Fitting a nanobody to a YdhG-like domain

How does a binder cover a greasy patch with charged edges? On this YdhG-like domain-containing protein from Bacilli, helices present aromatic and small aliphatic side chains beside several carboxylates. Nonpolar surface generally gains from burial, while a carboxylate pays for losing water unless it finds a polar partner. Every structure and binding effect here is a model's plausible guess, and none was measured.

Target sequence: MTKAITTVDQYIAAAPAERQATLKKVRQTIKAVLPEAVEKISYQMPTYHQGETIVHFACAKQHLGFYPTPSAITAFQEDLQPYKTSKGAVQFPFAQPIPYELIAVMTAWRLAEVKNKHA

Starting nanobody: QVQLVESGGGLVQPGGSLRLSCAASGFSISSPSIKLLGWFRQAPGQGLEAVAAIIPNVGLIYYADSVKGRFTISRDNSKNTLYLQMNSLRAEDTAVYYCAAGRKYALFRPDSIPYWGQGTLVTVSS

A model of the two together, with the target as the first chain:
């Protein structure tokens, strides 16, 4: 029997109450783009897998962490200019509107990249 | 010299259809250096909004949520032309529509896109 968070439902329920609506919308946004992906917890984060890991997200104290891999960070560097980025991650501050459309486009781009790689 | 020229705008009733064309010259829309081909619009008093785009390197097509299922972006490489088929038009689709092309993906940063048409007005009114 695990005492750890093992589902995305549990992850969101354990997040601060003021973040839960945002995390649900991020989840919904990703699931709409990836209806065939396996939703799971990896590295203590909501994770979406289809062929390989497509994206993760995480709730930090002051921001939503979005992990679309290094290739997506590079490809979208112009759209990501307002945000703090690292090799495979971007921070979307909760103090500002979360860019759900950008999250959706980057997620769809990752799925297309994975499909082209395995074609 | 790079040029993009839109056509096909006009006055249409709600529920109607229009097809916008964007003829490109001075470059090939099929060139591997083109990372973004898109349609943007600007309603009175509003900022630019991305409507639909093609990202050729991965074959991805983007649509804004407000137009999904009603608008279709396409291109004809032999005519060097990008299209937007607009069906089931609504009053809120009234805007100037711009064709754009870029060498980087910048769908939500239109100020980073180097090539733009002059725009074509679409008015949806009874």
């Amino acid at each position: 029997m695990t005492k750890a968070i093992t589902t995305v439902d549990q992850y969101i329920a354990a997040a601060p109450a003021e973040r839960q609506a945002t995390l649900k919308k991020v989840r919904q946004t990703i699931k709409a783009v990836l209806p065939e992906a396996v939703e799971k917890i990896s590295y203590q984060m909501p994770t979406y897998h289809q062929g390989e890991t497509i994206v993760h997200f995480a709730c930090a104290k002051q921001h939503l962490g979005f992990y679309p891999t290094p290739s997506a960070i590079t490809a979208f560097q112009e759209d990501l200019q307002p945000y703090k980025t690292s090799k495979g991650a971007v921070q979307f501050p909760f103090a500002q509107p979360i860019p759900y459309e950008l999250i959706a486009v980057m997620t769809a781009w990752r799925l297309a990249e994975v499909k082209n790689k395995h074609a | 010299q790079v040029q993009l020229v839109e056509s096909g705008g006009g006055l249409v009733q709600p529920g109607g259809s229009l097809r916008l064309s964007c003829a490109a010259s001075g470059f090939s829309i099929s060139s591997p250096s083109i990372k973004l081909l898109g349609w943007f619009r600007q309603a009175p008093g509003q900022g630019l909004e991305a409507v639909a785009a093609i990202i050729p390197n991965v074959g991805l097509i983007y649509y804004a949520d407000s137009v999904k299922g009603r608008f279709t972006i396409s291109r004809d490489n032999s005519k060097n032309t990008l299209y937007l088929q607009m069906n089931s038009l609504r009053a809120e689709d009234t805007a100037v529509y711009y064709c754009a092309a870029g060498r980087k993906y910048a769908l939500f940063r239109p100020d980073s896109i180097p090539y733009w048409g002059q725009g074509t007005l679409v008015t949806v009114s009874s």

Numbering runs sequentially along each chain, without an antibody scheme. At the start, the binder's CDR2 loop lies against target Val105, Ala108, Trp109 and Ala112, while CDR3 covers a region that includes target Phe76, Glu78 and Asp79. Each mutant is built from, and compared with, the best design so far, the incumbent.

What happens on changing binder Leu60 to Tyr in CDR2?

Prediction: The replacement is computed to be favorable, and the mutant becomes the incumbent. Leucine rests on target Ala108 and Trp109, whereas tyrosine lies along Ala104, Val105 and Ala108. Binder Val58 also picks up target Ala108, while binder Tyr62 and Phe108 leave target Val105, so the benefit may involve a wider resettling.

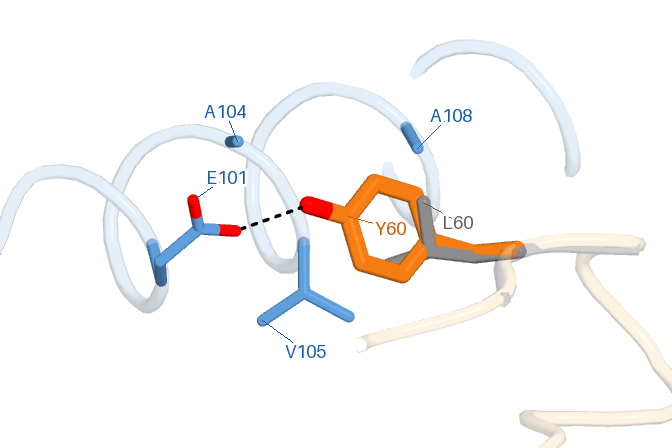
Leu60 (gray) to Tyr (orange) beside target Glu101, Ala104, Val105 and Ala108 (blue), with the old binder overlaid on the new pose. Throughout, dashed lines are the polar contacts of just the one model drawn; a bond that most other predictions lack is treated as absent in the text.

What about Tyr60 to Met, together with Ala106 to Gly in the binder's CDR3?

Prediction: The pair is computed to be roughly neutral, so the incumbent stays. Methionine keeps target Val105 and Ala108 and trades Ala104 for Trp109. Glycine, like alanine, only grazes the target. A flexible nonpolar chain may be able to stand in for the ring, although the two replacements could also offset each other.

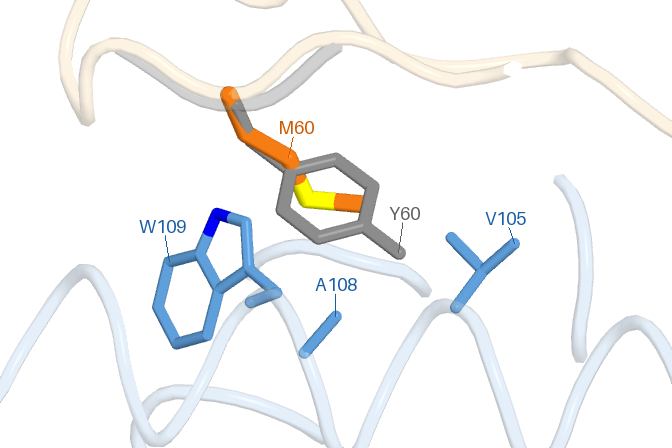
Tyr60 to Met near target Val105, Ala108 and Trp109, with the old binder overlaid on the new pose.

How does binder Val58 to Trp fare in CDR2?

Prediction: It is predicted to destabilize the complex and is set aside. Valine sits against target Ala108, Trp109 and Ala112. Tryptophan gives up Ala108 and extends to Glu113 and Asn116, polar neighbors that may reward a large ring poorly in this placement.

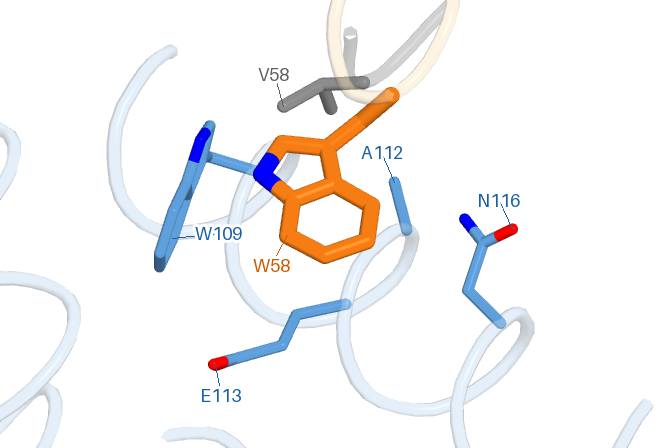
Val58 to Trp near target Trp109, Ala112, Glu113 and Asn116, with the old binder overlaid on the new pose.

In CDR3, what comes of changing binder Tyr105 to Trp?

Prediction: This is computed to be unfavorable, and tyrosine stays. Tyrosine touches target Ala75, Phe76 and Trp109, hydrogen bonding to the last. Tryptophan contacts Phe76 and Val105 and bonds to Asp79 instead. The neighboring salt bridge from binder Lys104 to target Glu78 also disappears, which may be part of the cost.

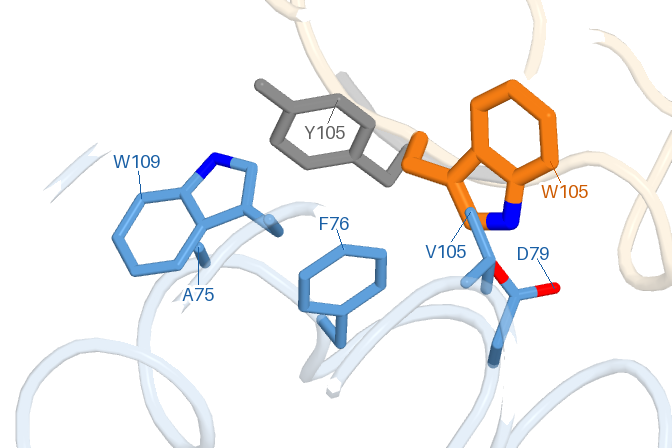
Tyr105 to Trp among target Ala75, Phe76, Asp79, Val105 and Trp109.

What is the effect of binder Phe108 to Ser, in the same loop?

Prediction: Serine is predicted to destabilize the complex and is not kept. Phenylalanine lies against target Asp79, Glu101 and Leu102, with its backbone hydrogen bonded to Asp79. Serine still bonds to Asp79 but seems too small to replace the ring's packing.

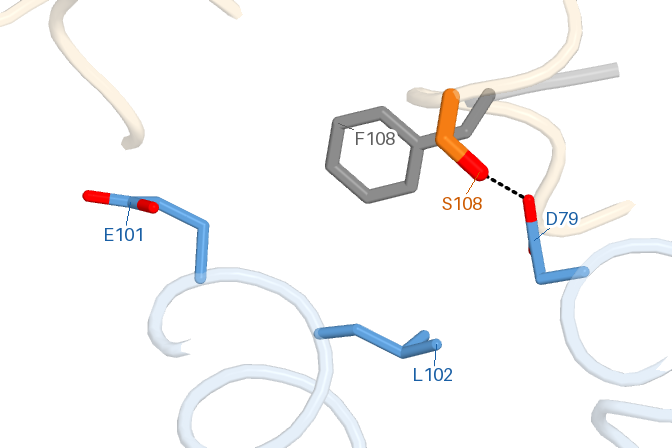
Phe108 to Ser beside target Asp79, Glu101 and Leu102.

And binder Lys104 to Tyr, also in CDR3?

Prediction: The mutant is computed to be strongly unfavorable, leaving the incumbent in place. Both side chains rest against target Glu78, but only lysine offers a positive charge. With no other contacts changing, the lost salt bridge is the likely cause.

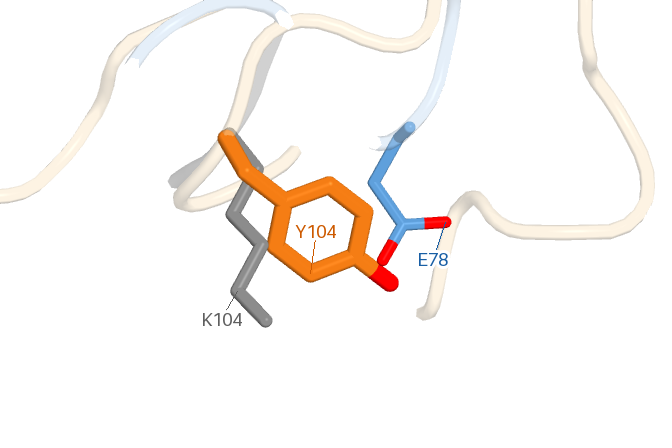
Lys104 to Tyr beside target Glu78.

What follows from pairing Tyr60 to Phe with Ala106 to Ser in the binder?

Prediction: Together they are predicted to destabilize the complex, and neither is kept. Lacking the hydroxyl, the ring retains target Val105 and Ala108 but loses Ala104. Serine settles against target Glu78, which alanine only brushes. Methionine also loses Ala104 in a roughly neutral mutant, so these contacts offer no clear explanation.

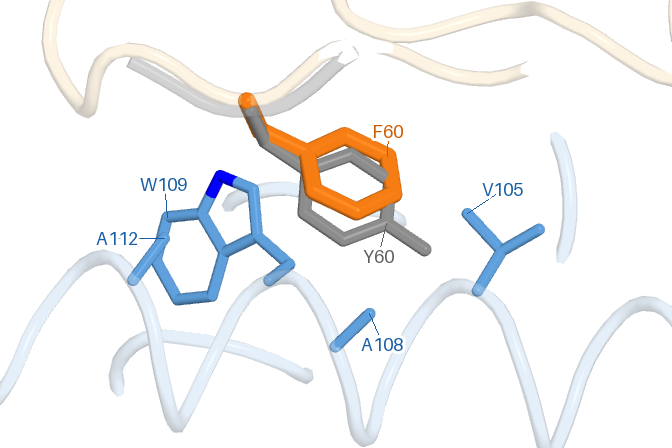
Tyr60 to Phe near target Val105, Ala108, Trp109 and Ala112, with the old binder overlaid on the new pose.

How does the binder respond to Val58 to Trp, Tyr105 to Leu and Ser112 to Ile at once?

Prediction: The trio is predicted to stabilize the complex, giving a new incumbent. Leucine keeps only target Phe76 from tyrosine's contacts, and binder Trp58 now lies against target Phe76 and Trp109, a more aromatic setting than it finds alone. In CDR3, isoleucine exchanges serine's hydrogen bond to target Glu78 for packing. Trp58's placement plausibly helps, but no single replacement can take the credit.

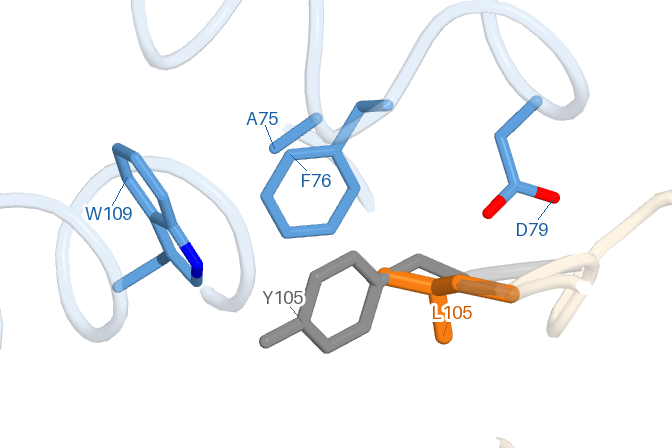
Tyr105 to Leu among target Ala75, Phe76, Asp79 and Trp109.

What if the binder then takes Trp58 to Tyr, Leu107 to Val and Ile112 to Leu?

Prediction: This set is computed to be strongly unfavorable and is dropped. Tyrosine loses target Phe76 and lies along Trp109, Ala112, Glu113 and Asn116, as the lone tryptophan replacement does. In CDR3, valine keeps the backbone bond to target Asp79 but loses Val105, while leucine still meets Glu78. Binder Arg109 also loses its bond to the Glu78 backbone. Several losses may add up.

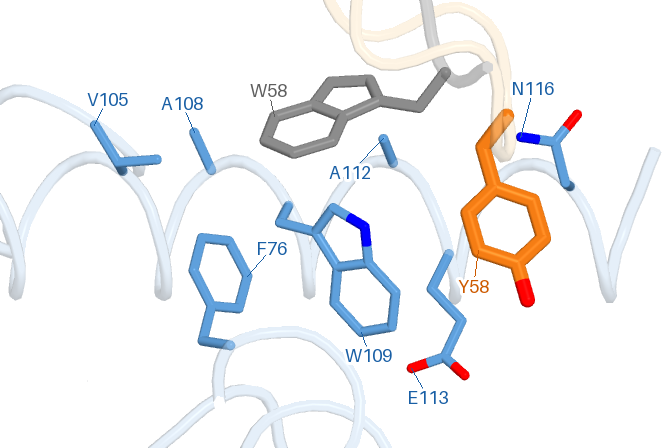
Trp58 to Tyr near target Phe76, Trp109, Ala112, Glu113 and Asn116.

What does binder Trp58 to Ala do by itself?

Prediction: It is predicted to destabilize the complex, so tryptophan remains. Alanine still touches target Trp109 but no longer reaches Phe76. This suggests that the large ring is useful when it spans both aromatics.

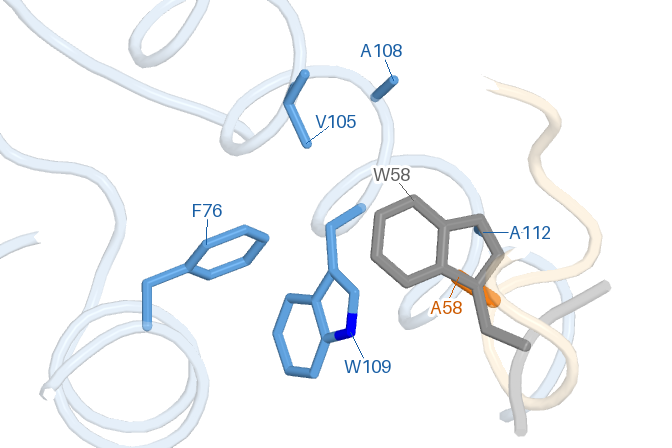
Trp58 to Ala near target Phe76, Val105, Ala108, Trp109 and Ala112.

What about changing binder Leu105 to Tyr, the starting residue?

Prediction: The reversal is computed to be strongly unfavorable, and the incumbent holds. Tyrosine adds target Ala75 and Trp109 to leucine's Phe76 contact, yet binder Trp58 loses Phe76. In this setting, the two binder rings may compete for the same surface.

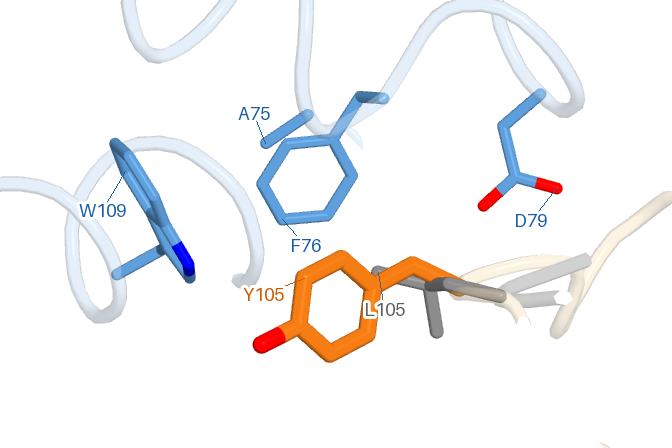
Leu105 to Tyr among target Ala75, Phe76, Asp79 and Trp109.

How do binder Tyr62 to Trp in CDR2 and Ala106 to Leu in CDR3 fare together?

Prediction: They are predicted to destabilize the complex greatly and are discarded. Tryptophan keeps target Val105 but loses tyrosine's hydrogen bond to Glu101, and the backbone bond between binder Asp65 and Glu101 goes too. Leucine presses on target Glu78, which alanine hardly reaches, while binder Ile112 loses that contact. Either replacement could be responsible.

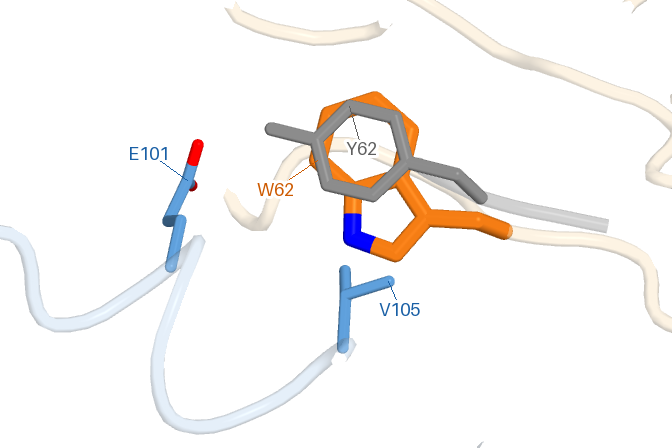
Tyr62 to Trp beside target Glu101 and Val105.

What results from Tyr60 to His, Phe108 to Tyr and Arg109 to Ser in the binder?

Prediction: The combination is computed to be strongly unfavorable and goes no further. In the incumbent, Tyr60 covers target Val105 and Ala108, Phe108 fits against target Asp79, Glu101, Leu102 and Val105, and Arg109 hydrogen bonds with target Glu78, Asp79 and Gln81. The mutant cannot be placed reliably, so which contacts fail is unknown.

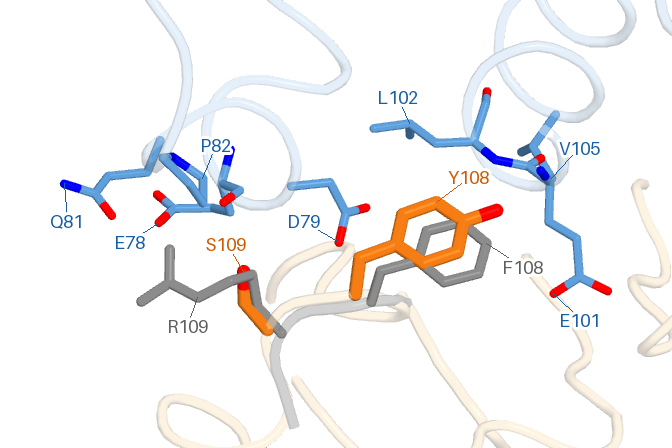
Phe108 to Tyr and Arg109 to Ser, overlaid on the earlier pose near target Glu78, Asp79, Gln81, Pro82, Glu101, Leu102 and Val105.

What happens with binder Ile55 to Tyr in CDR2?

Prediction: This replacement is predicted to destabilize the complex greatly, and the incumbent stands. Isoleucine has no consistent target contact, while tyrosine hydrogen bonds to target Glu101 and leans on Glu101 and Val105. However, the binder docks differently, so these local gains may come at the expense of the overall fit.

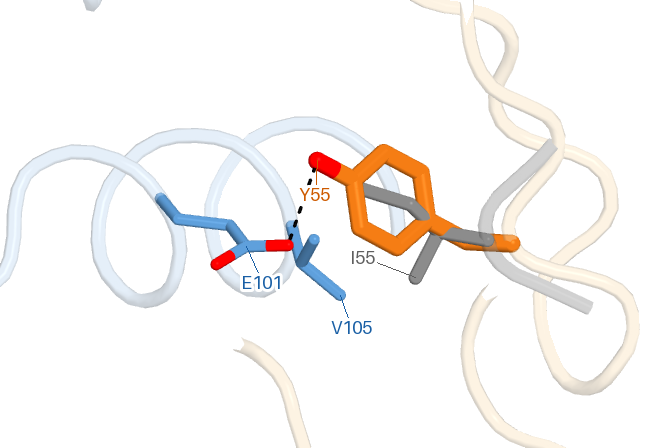
Ile55 to Tyr near target Glu101 and Val105, with the old binder overlaid on the new pose.

And binder Ile55 to Tyr together with Leu105 to Tyr?

Prediction: The pair is computed to be favorable and joins the incumbent, although each alone is strongly unfavorable. Tyr55 gains target Val105, which binder Tyr62 releases along with its hydrogen bond to target Glu101. Tyr105 extends from target Phe76 to Ala75 and Trp109, and this time binder Trp58 keeps Phe76. The rings may accommodate one another, though the contacts do not fully explain the turnaround.

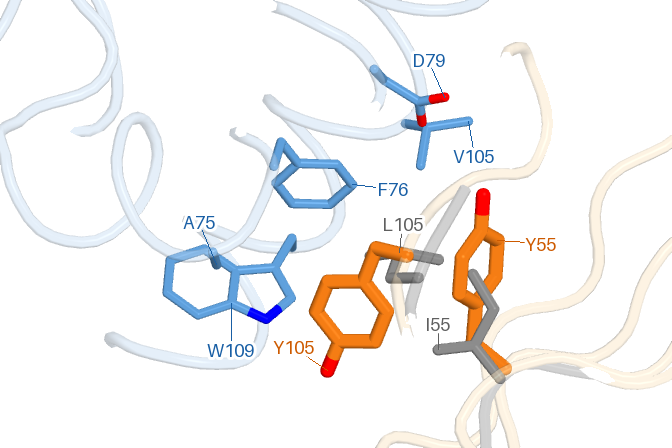
Ile55 to Tyr and Leu105 to Tyr among target Ala75, Phe76, Asp79, Val105 and Trp109.

What comes of Tyr62 to Asn, Leu107 to Asn and Ile112 to Tyr in the binder?

Prediction: These are predicted to destabilize the complex greatly and are not adopted. Beforehand, Tyr62 touches target Glu101, the Leu107 backbone bonds to target Asp79, and Ile112 rests on target Glu78. The mutant's pose is too uncertain to identify a cause.

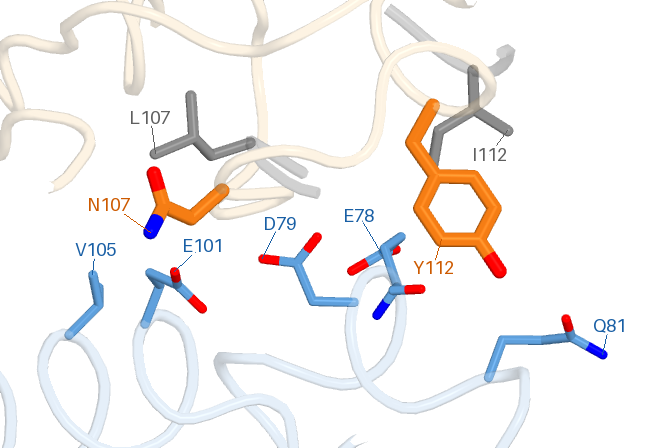
Leu107 to Asn and Ile112 to Tyr, overlaid on the earlier pose near target Glu78, Asp79, Gln81, Glu101 and Val105.

The best design of the series differs from the start by Ile55 to Tyr, Val58 to Trp, Leu60 to Tyr and Ser112 to Ile. It is computed to be far more favorable than the start, with a confidently modelled interface.

Final nanobody: QVQLVESGGGLVQPGGSLRLSCAASGFSISSPSIKLLGWFRQAPGQGLEAVAAIYPNWGYIYYADSVKGRFTISRDNSKNTLYLQMNSLRAEDTAVYYCAAGRKYALFRPDIIPYWGQGTLVTVSS

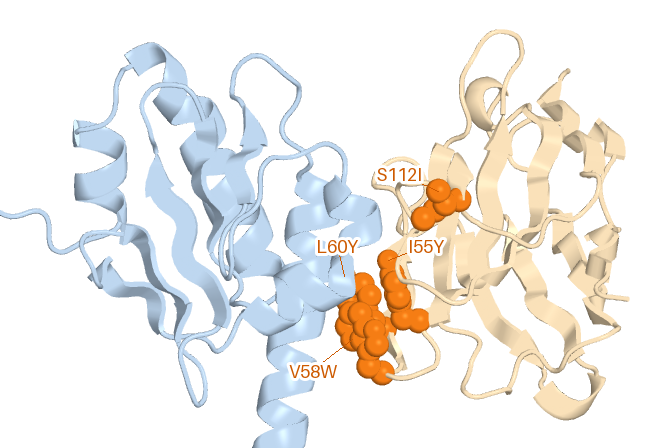
The final complex, with the target pale blue, the binder pale orange and side chains that differ from the start as orange spheres.

For the target's nonpolar patch, the predictions favor a fitted group of aromatics: binder Tyr55 and Tyr60 over target Val105, and binder Trp58 and Tyr105 both reaching target Phe76 and Trp109. Binder positions 55, 58 and 105 are best chosen together, since the same side chain can help or hurt depending on its partners.

Along the acidic edge, they favor a positive charge at binder position 104 for target Glu78, backbone hydrogen bonds from binder residues 107 to 109 to target Asp79, and the ring of binder Phe108 against target Leu102 and its neighbors. They argue against removing that charge, shrinking binder Trp58 or Phe108, or putting tryptophan at binder position 105.